The target is phosphoglycerate mutase from the Parcubacteria group.

Target sequence: MKIYVVRHGLTEFNKKNLINGANKDFLVPEGKEQARATALLLPNTIKRIYSSSFLRAKQTAEIFNEKLKVLLTFHDELQEVNFGDLQGTPYLKEYRTKHINMDYDWRPSGESVENVKKRVLKILEIIERENKSEEALIVAHGGIIRMMHWLEFNEPMGAIENASVHSFNLNKILRKV

Starting minibinder: SREELEAVSEILKNALYRAFVRFVKIVAKNLKLDPDRRIKKAQEFLSFNYQILRAMREAVDQE

This is the structural model for those sequences.
Amino acid sequence: MKIYVVRHGLTEFNKKNLINGANKDFLVPEGKEQARATALLLPNTIKRIYSSSFLRAKQTAEIFNEKLKVLLTFHDELQEVNFGDLQGTPYLKEYRTKHINMDYDWRPSGESVENVKKRVLKILEIIERENKSEEALIVAHGGIIRMMHWLEFNEPMGAIENASVHSFNLNKILRKV
Amino acid sequence: SREELEAVSEILKNALYRAFVRFVKIVAKNLKLDPDRRIKKAQEFLSFNYQILRAMREAVDQE
């Protein structure tokens, strides 16, 4: 089963290189335009959209669904990595290196890589059960795409741009455990 | 100066975002490419943009 995953469009925090907060960030006009362009790449074989419940992902998914016109649901398990107390502060190179290497741990105020792995596997099992052989779209965040890449390929992933489209083999991710 | 580097960086960021939108529209209209190949072409373009933006961010951080 092929699953498509898109990172939400550009936001104010992205433009300022700030660690994106859990709740209130939203798409800038350029981010909406990115999402409209990316929608043109999405195949009509997509039958369902699963989105992060964060506003920036919601807005992106709603733009995609103007074209796709399928069932769209929102899921907390698809939220970005919780950076805890670092949210809203500058995104430093050493933080990015920890995320690229999949060795971050932002507890107690945030999440470890194992926390994120667990919730990503949980939602992917639900998606597999609900779609069987049909293709689905996930709208989420850089940390989620990086986790899925790590789970399928066991290798680091570099830059993940706003509104970029990625694809994964859900059967490989769920059966490599 | 840092201020000059930041101003150039913002101009370049905006230009690259607009270029991405135009490139995707061109690729999306290419009826000879299947959807996965269209997605791959868009990813290749974004990878190039990232290298440029990373170089600018590193220059700003060093100033």
């Amino acid at each position: 089963m092929k699953i498509y995953v898109v990172r939400h469009g550009l936001t104010e925090f992205n433009k300022k290189n700030l660690i994106n907060g859990a709740n209130k960030d939203f798409l800038v006009p350029e981010g909406k335009e990115q999402a409209r362009a990316t929608a043109l790449l999405l195949p009509n074989t997509i039958k369902r959209i699963y989105s992060s419940s964060f506003l920036r992902a919601k807005q992106t998914a709603e733009i995609f669904n103007e074209k796709l016109k399928v069932l769209l649901t929102f899921h907390d398990e698809l939220q970005e990595v919780n950076f805890g107390d670092l949210q809203g502060t500058p995104y430093l190179k050493e933080y990015r290196t920890k995320h690229i290497n999949m060795d971050y741990d932002w507890r107690p105020s945030g999440e470890s890589v194992e926390n994120v792995k667990k919730r990503v596997l949980k939602i992917l099992e639900i998606i597999e059960r609900e779609n069987k052989s049909e293709e689905a779209l996930i709208v989420a965040h850089g940390g989620i795409i990086r986790m899925m890449h790590w789970l399928e390929f066991n290798e680091p992933m570099g830059a993940i741009e706003n509104a970029s489209v990625h694809s994964f083999n859900l059967n490989k991710i769920l059966r490599k455990v | 100066s840092r201020e000059e580097l930041e101003a150039v960086s913002e101009i370049l960021k905006n230009a690259l975002y607009r270029a991405f939108v135009r490139f995707v529209k061109i690729v999306a209209k290419n009826l000879k490419l299947d959807p996965d190949r269209r997605i791959k072409k868009a990813q290749e373009f974004l990878s190039f943009n990232y290298q440029i933006l990373r170089a600018m961010r590193e220059a700003v951080d060093q100033e």

All structures and outcomes here are computed, with effects on binding judged from models of the complex rather than measured.

## Trial 1

Y17T + S47G + F48Y ranks higher than the start and becomes the running best. On binder helix 1, Y17 lies against target L10, while the smaller T17 meets target Q34 instead. Positions 47 and 48 on helix 2 make no lasting contact before or after. Threonine may fit more easily, but the swaps share the credit.

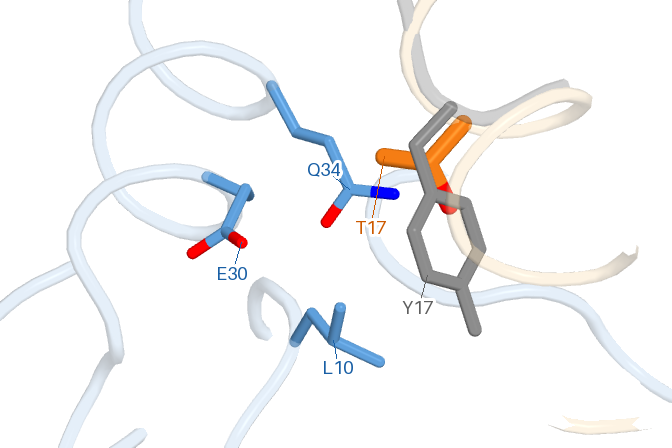
Y17T with target L10, E30 and Q34; close-ups show old side chains in gray, new ones in orange and target residues in blue. Only one of the repeated predictions is pictured each time, with dashes for its possible hydrogen bonds; the text counts only contacts that most of the models share.

## Trial 2

V21F + D61Y is predicted to be very harmful. Binder V21 sits against target E33, Q34 and A37, and D61 against target K93, but the variant cannot be placed reliably. A phenyl ring may be too big for the valine's space, though D61Y could also be responsible.

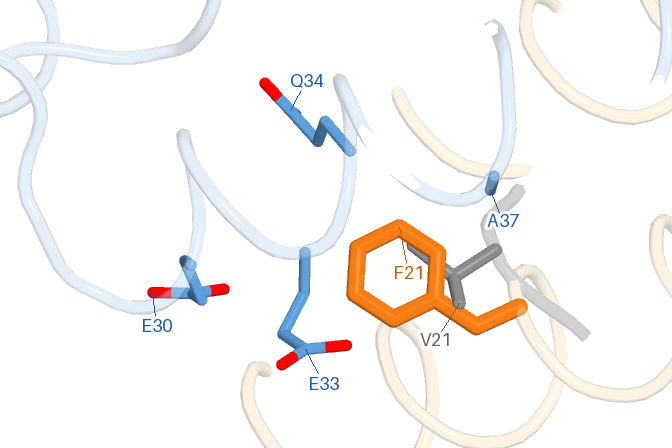
V21F with target E30, E33, Q34 and A37.

## Trial 3

R38L + L53F ranks far lower, with no trustworthy model of the complex. Both positions are on helix 2, where R38 only grazes target L41 and L53 only grazes target E161. Such light contacts do not explain the drop.

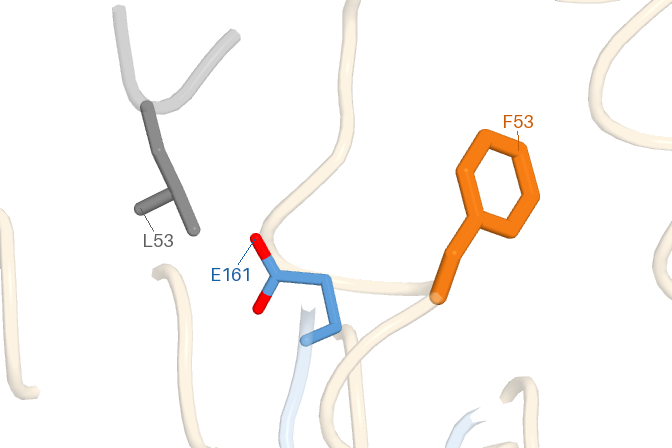
L53F overlaid on the earlier design's pose, with target E161.

## Trial 4

Q43L + L53E is far inferior by the score, and its placement is uncertain. Binder Q43 hydrogen-bonds to the backbone of target V165, which a leucine side chain cannot do. L53E also risks putting an acid beside target E161. Either could account for the loss.

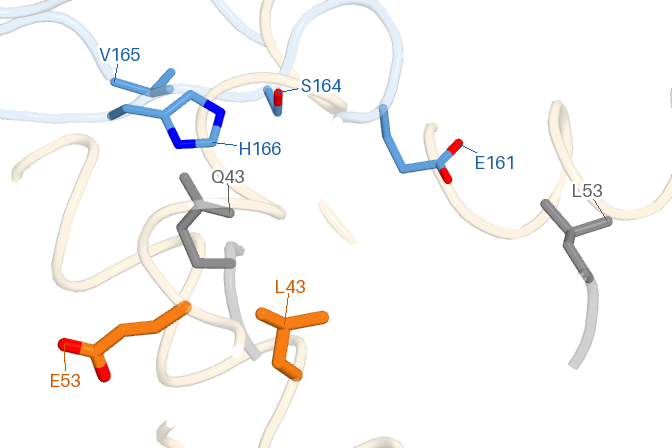
Q43L + L53E overlaid on the earlier design's pose, with target E161, S164, V165 and H166.

## Trial 5

N14Y + F20L + D36W ranks much lower and yields no dependable complex. Binder N14 only brushes target K15, as F20 does target T38 and A163. Binder D36, however, forms a salt bridge with target K2 and a hydrogen bond to target Y4. Replacing that small acid with a bulky, neutral ring is the likeliest cause.

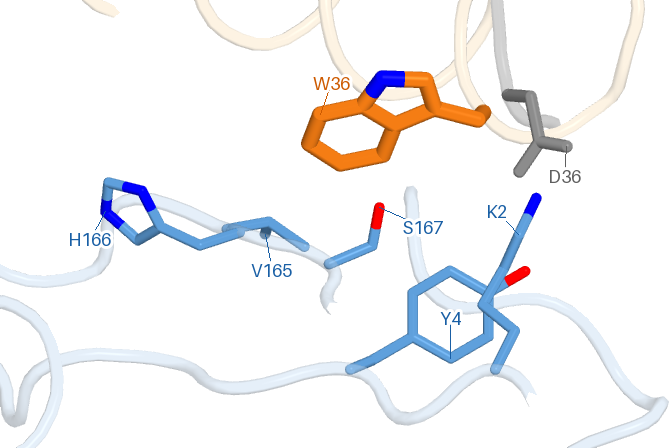
D36W with target K2, Y4, V165, H166 and S167.

## Trial 6

F20W + Y50K is predicted to be harmless, but the running best stays. Binder W20 rests against target Q34, a firmer contact than F20 makes. Meanwhile Y50 gives up its place against target A159, and the new lysine only skims target A159 and E161. A gain and a loss may be cancelling.

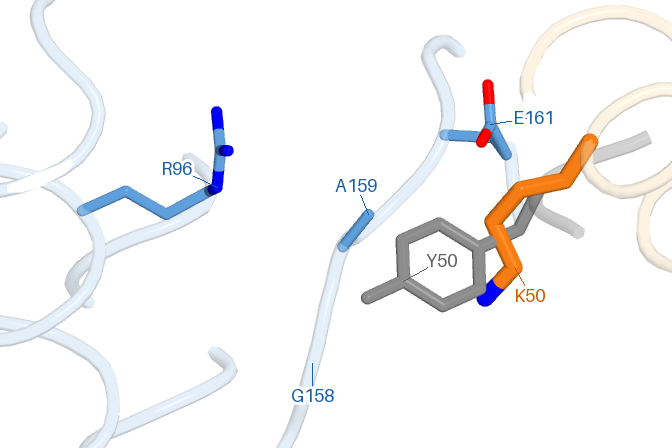
Y50K with target R96, G158, A159 and E161.

## Trial 7

With T17V + I39Y + L53I, the design ranks far lower and has no reliable placement. Binder I39 nestles against target Y4 and V165, a hydrophobic patch where tyrosine may be too large. T17V also removes a hydroxyl beside target Q34. L53I is mild, yet every variant changing L53 has fared badly, always alongside other swaps.

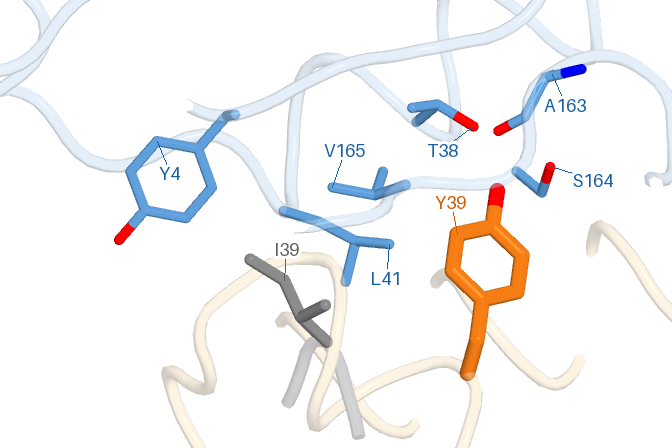
I39Y overlaid on the earlier design's pose, with target Y4, T38, L41, A163, S164 and V165.

## Trial 8

E10Q + K13R ranks about level and is not kept. Binder position 10 just reaches target K15 with either side chain. Binder K13 hydrogen-bonds to the backbone of target N14, whereas R13 leans on target K15, apparently an even trade.

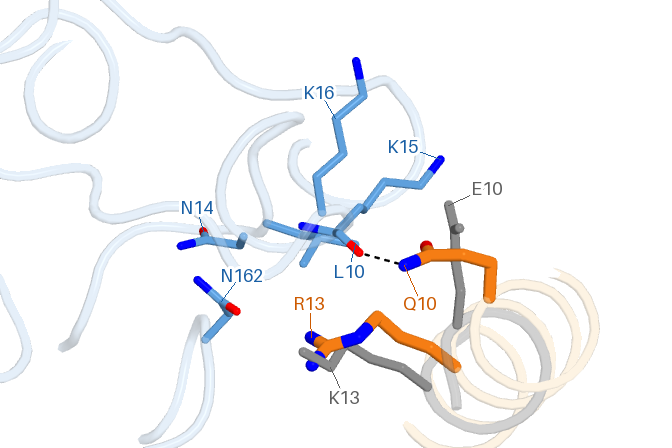
K13R + E10Q with target L10, N14, K15, K16 and N162.

## Trial 9

E10A + A28E is predicted to be very harmful, leaving the binder's position unresolved. Binder E10 has only a faint contact with target K15, but A28 sits directly against target L40. A longer, charged side chain on that hydrophobic surface is the more plausible problem.

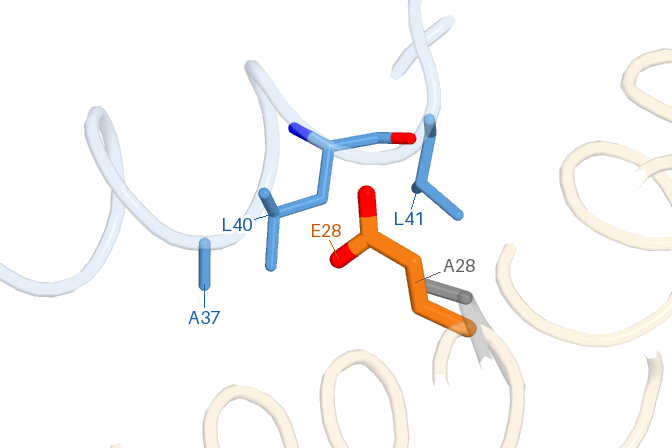
A28E overlaid on the earlier design's pose, with target A37, L40 and L41.

## Trial 10

F20Y + Q43N is far superior by the score and becomes the running best. Where F20 only brushes target T38 and A163, Y20 lies against target Q34 and hydrogen-bonds to T38. Binder N43 keeps the bond to the target V165 backbone with a shorter side chain. Elsewhere, binder K13 gains contact with target K15, and V21 loses target Q34.

The added hydroxyl is an appealing explanation, since it gives the ring a polar partner, but neither swap is tested alone.

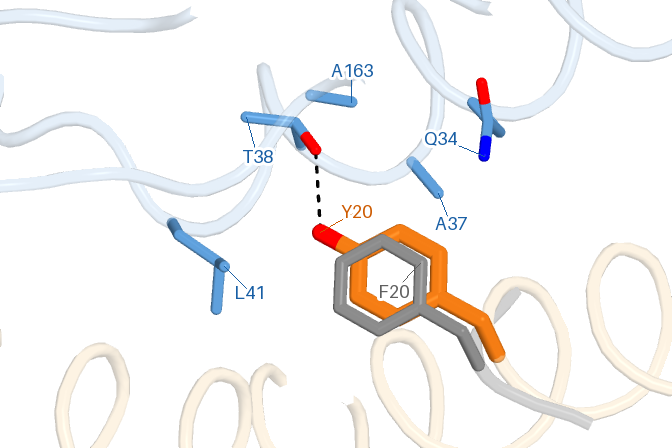
F20Y with target Q34, A37, T38, L41 and A163.

## Trial 11

E10L + D36S + L46I ranks lower. In the running best, binder E10 now forms a salt bridge with target K15, and leucine loses that contact. S36 retains a hydrogen bond to target K2, but lacks the aspartate's salt bridge and its bond to target Y4. I46 meets target E161 and S164 just as L46 does.

Binder K13 and T17 also slip off target K15 and E30, respectively. The lost charge pairs are the main suspects.

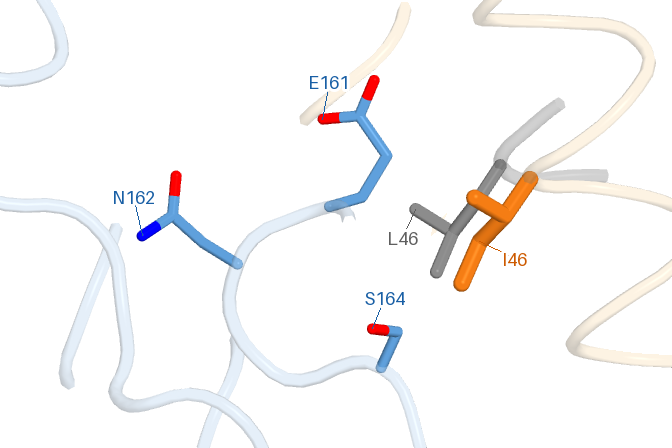
L46I with target E161, N162 and S164.

## Trial 12

K13I + N14K is predicted to be helpful and is carried forward. Binder I13 gives up the lysine's bond to the target N14 backbone but lies against target K15 and E30. Binder position 14 trades a hydrogen bond to target K15 for contact with target E30. Moving a positive charge away from a lysine and toward a glutamate plausibly helps.

Further along, binder Y20, V24 and A42 gain contacts with target A37, L40 and L41, respectively, while T17 leaves target Q34. Snugger seating against that target helix may also contribute.

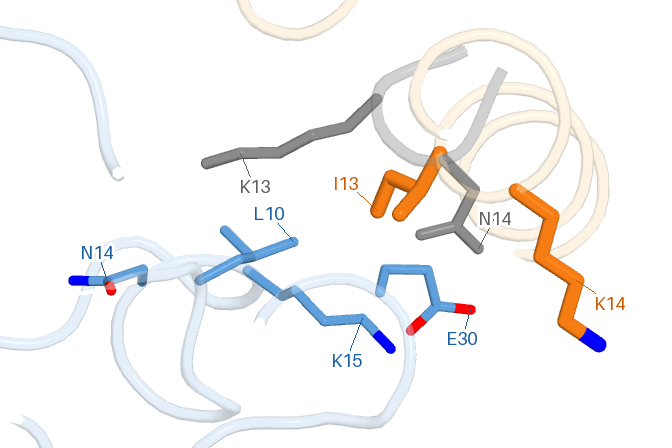
K13I + N14K with target L10, N14, K15 and E30.

## Trial 13

K14R + R18Y + Y20W is inferior by the score. Binder R14 makes a salt bridge with target E30 but comes near the positive target K15. Y18 reaches target E30 and E33, where R18 has no stable contact. W20 touches target Q34 and A163, losing the tyrosine's contact with A37 and hydrogen bond to T38.

Binder I13, V24 and A42 also lose their recent gains. Tryptophan's earlier neutral showing was against phenylalanine, so the cost here may lie in giving up the hydroxyl.

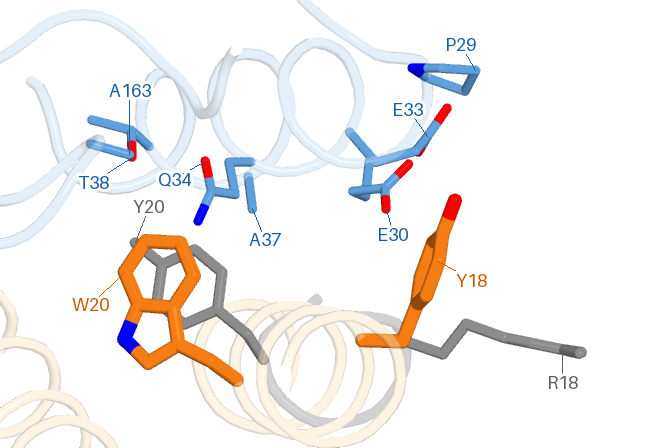
Y20W + R18Y with target P29, E30, E33, Q34, A37, T38 and A163.

## Trial 14

E10D + E63Q is predicted to be harmless and is not adopted. The shorter acid still pairs with target K15, and the binder's last residue stays clear of the target. Binder R57 loses a hydrogen bond to the target K15 backbone at no evident cost.

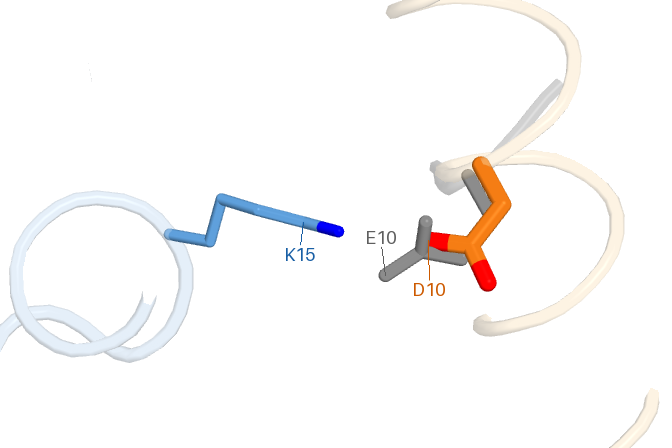
E10D with target K15.

## Trial 15

K25E + Q51R + V60I ranks higher and takes over as the running best. Binder position 25 only grazes target L40 either way, and positions 51 and 60 make no lasting contact. Binder A28 settles against target L40, P35 leaves target P43, and E10 moves near the similarly charged target E12. These shifts do not clearly explain the gain.

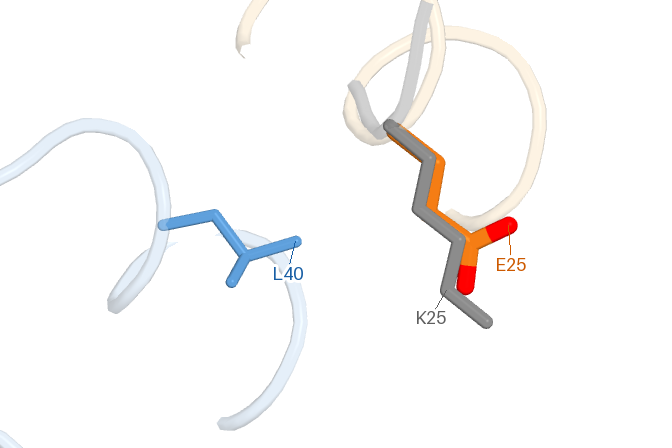
K25E with target L40.

## Trial 16

S9K + R57Q leaves the ranking essentially unchanged and is set aside. Binder R57 bonds to the target K15 backbone and lies along target K16 and N17, while Q57 hardly reaches K15. Binder K9 picks up a bond to that same backbone, which S9 lacks, perhaps compensating.

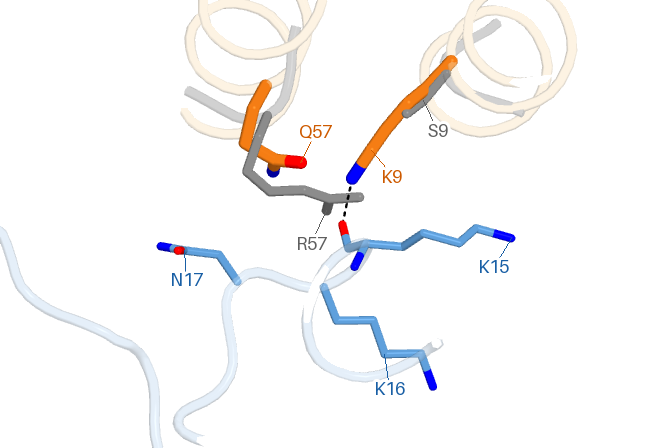
R57Q + S9K with target K15, K16 and N17.

## Trial 17

E10A + L46I is predicted to be harmless, so the running best stands. Alanine loses the salt bridge to target K15 but also escapes the negative target E12 and E30. I46 keeps target E161 and loses S164, while binder Y50 gains contact with target L10 and hydrogen bonds to target Q34 and N162.

This tolerance points toward A28E in trial 9 and D36S in trial 11 as the costly swaps, although the backgrounds differ.

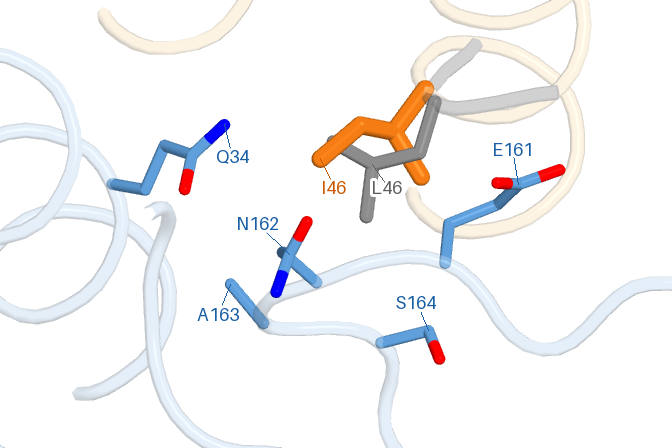
L46I with target Q34, E161, N162, A163 and S164.

## Trial 18

L46F + R54H + R57E ranks far lower. Binder F46 keeps target E161 but loses S164, as does N43. H54 only brushes target R96, where R54 has no stable contact. E57 retains target N17 but loses K16 and the K15 backbone bond.

Similar losses at 46 and 57 were tolerated before, so the ring's bulk or the charge reversal may matter more than the missing contacts.

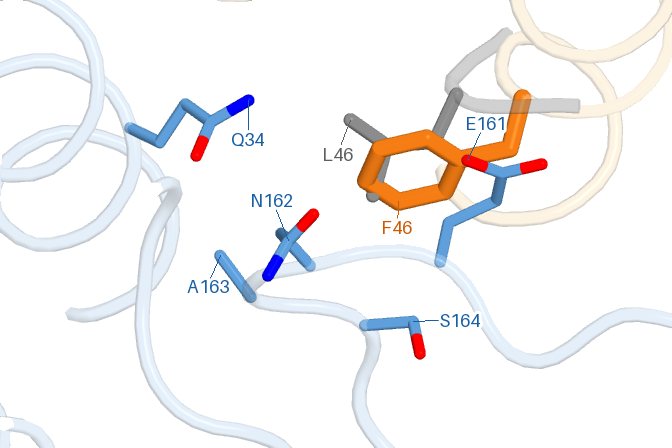
L46F with target Q34, E161, N162, A163 and S164.

## Trial 19

N43Q + G47F is predicted to be harmful. Binder N43 touches target S164 and bonds to the V165 backbone, whereas Q43 shifts to target H166 for both contact and hydrogen bond. F47 reaches target A159, where glycine only skims E161. Binder R57 loses its hold on target K15 and K16, though I13, P35 and D36 gain contacts.

Glutamine reached the V165 backbone in earlier designs, so the new ring may be nudging helix 2 out of position.

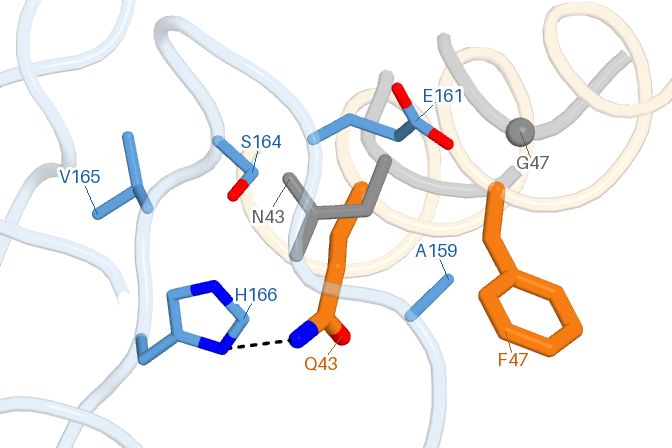
N43Q + G47F with target A159, E161, S164, V165 and H166.

## What the predictions favor

The best design overall comes from trial 15 and combines the swaps of trials 1, 10, 12 and 15. It ranks far higher than the start, with a confidently predicted interface.

Final sequence: SREELEAVSEILIKALTRAYVRFVEIVAKNLKLDPDRRIKKANEFLGYNYRILRAMREAIDQE

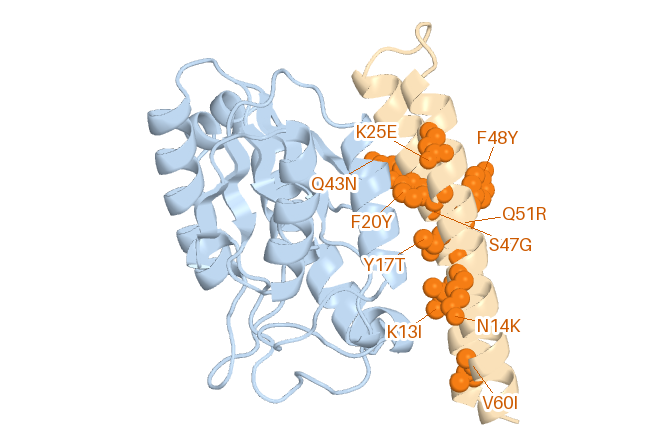
The whole final complex, with the target in pale blue, the binder in pale orange and side chains that differ from the start as orange spheres.

On binder helix 1, the predictions favor tyrosine at 20, reaching target T38 with its hydroxyl, and compact hydrophobic residues at 21, 24 and 28 against target A37, L40 and L41. Binder I13, K14 and T17 suit the surface around target E30.

On helix 2, they favor an acid at 36 for target K2, isoleucine at 39 against target Y4 and V165, and a short amide at 43 for the target V165 backbone. Position 46 takes leucine or isoleucine beside target E161. Binder Y50 and R57 extend the interface to target R96 and K15–N17, though both, like E10, can be replaced in some combinations.

The models argue against large aromatics at binder positions 21, 36, 39, 46 and 47, acids at 28 and 57, losing the charge at 36 or the amide at 43, and changing L53. Every trial combines swaps, so each preference remains an inference.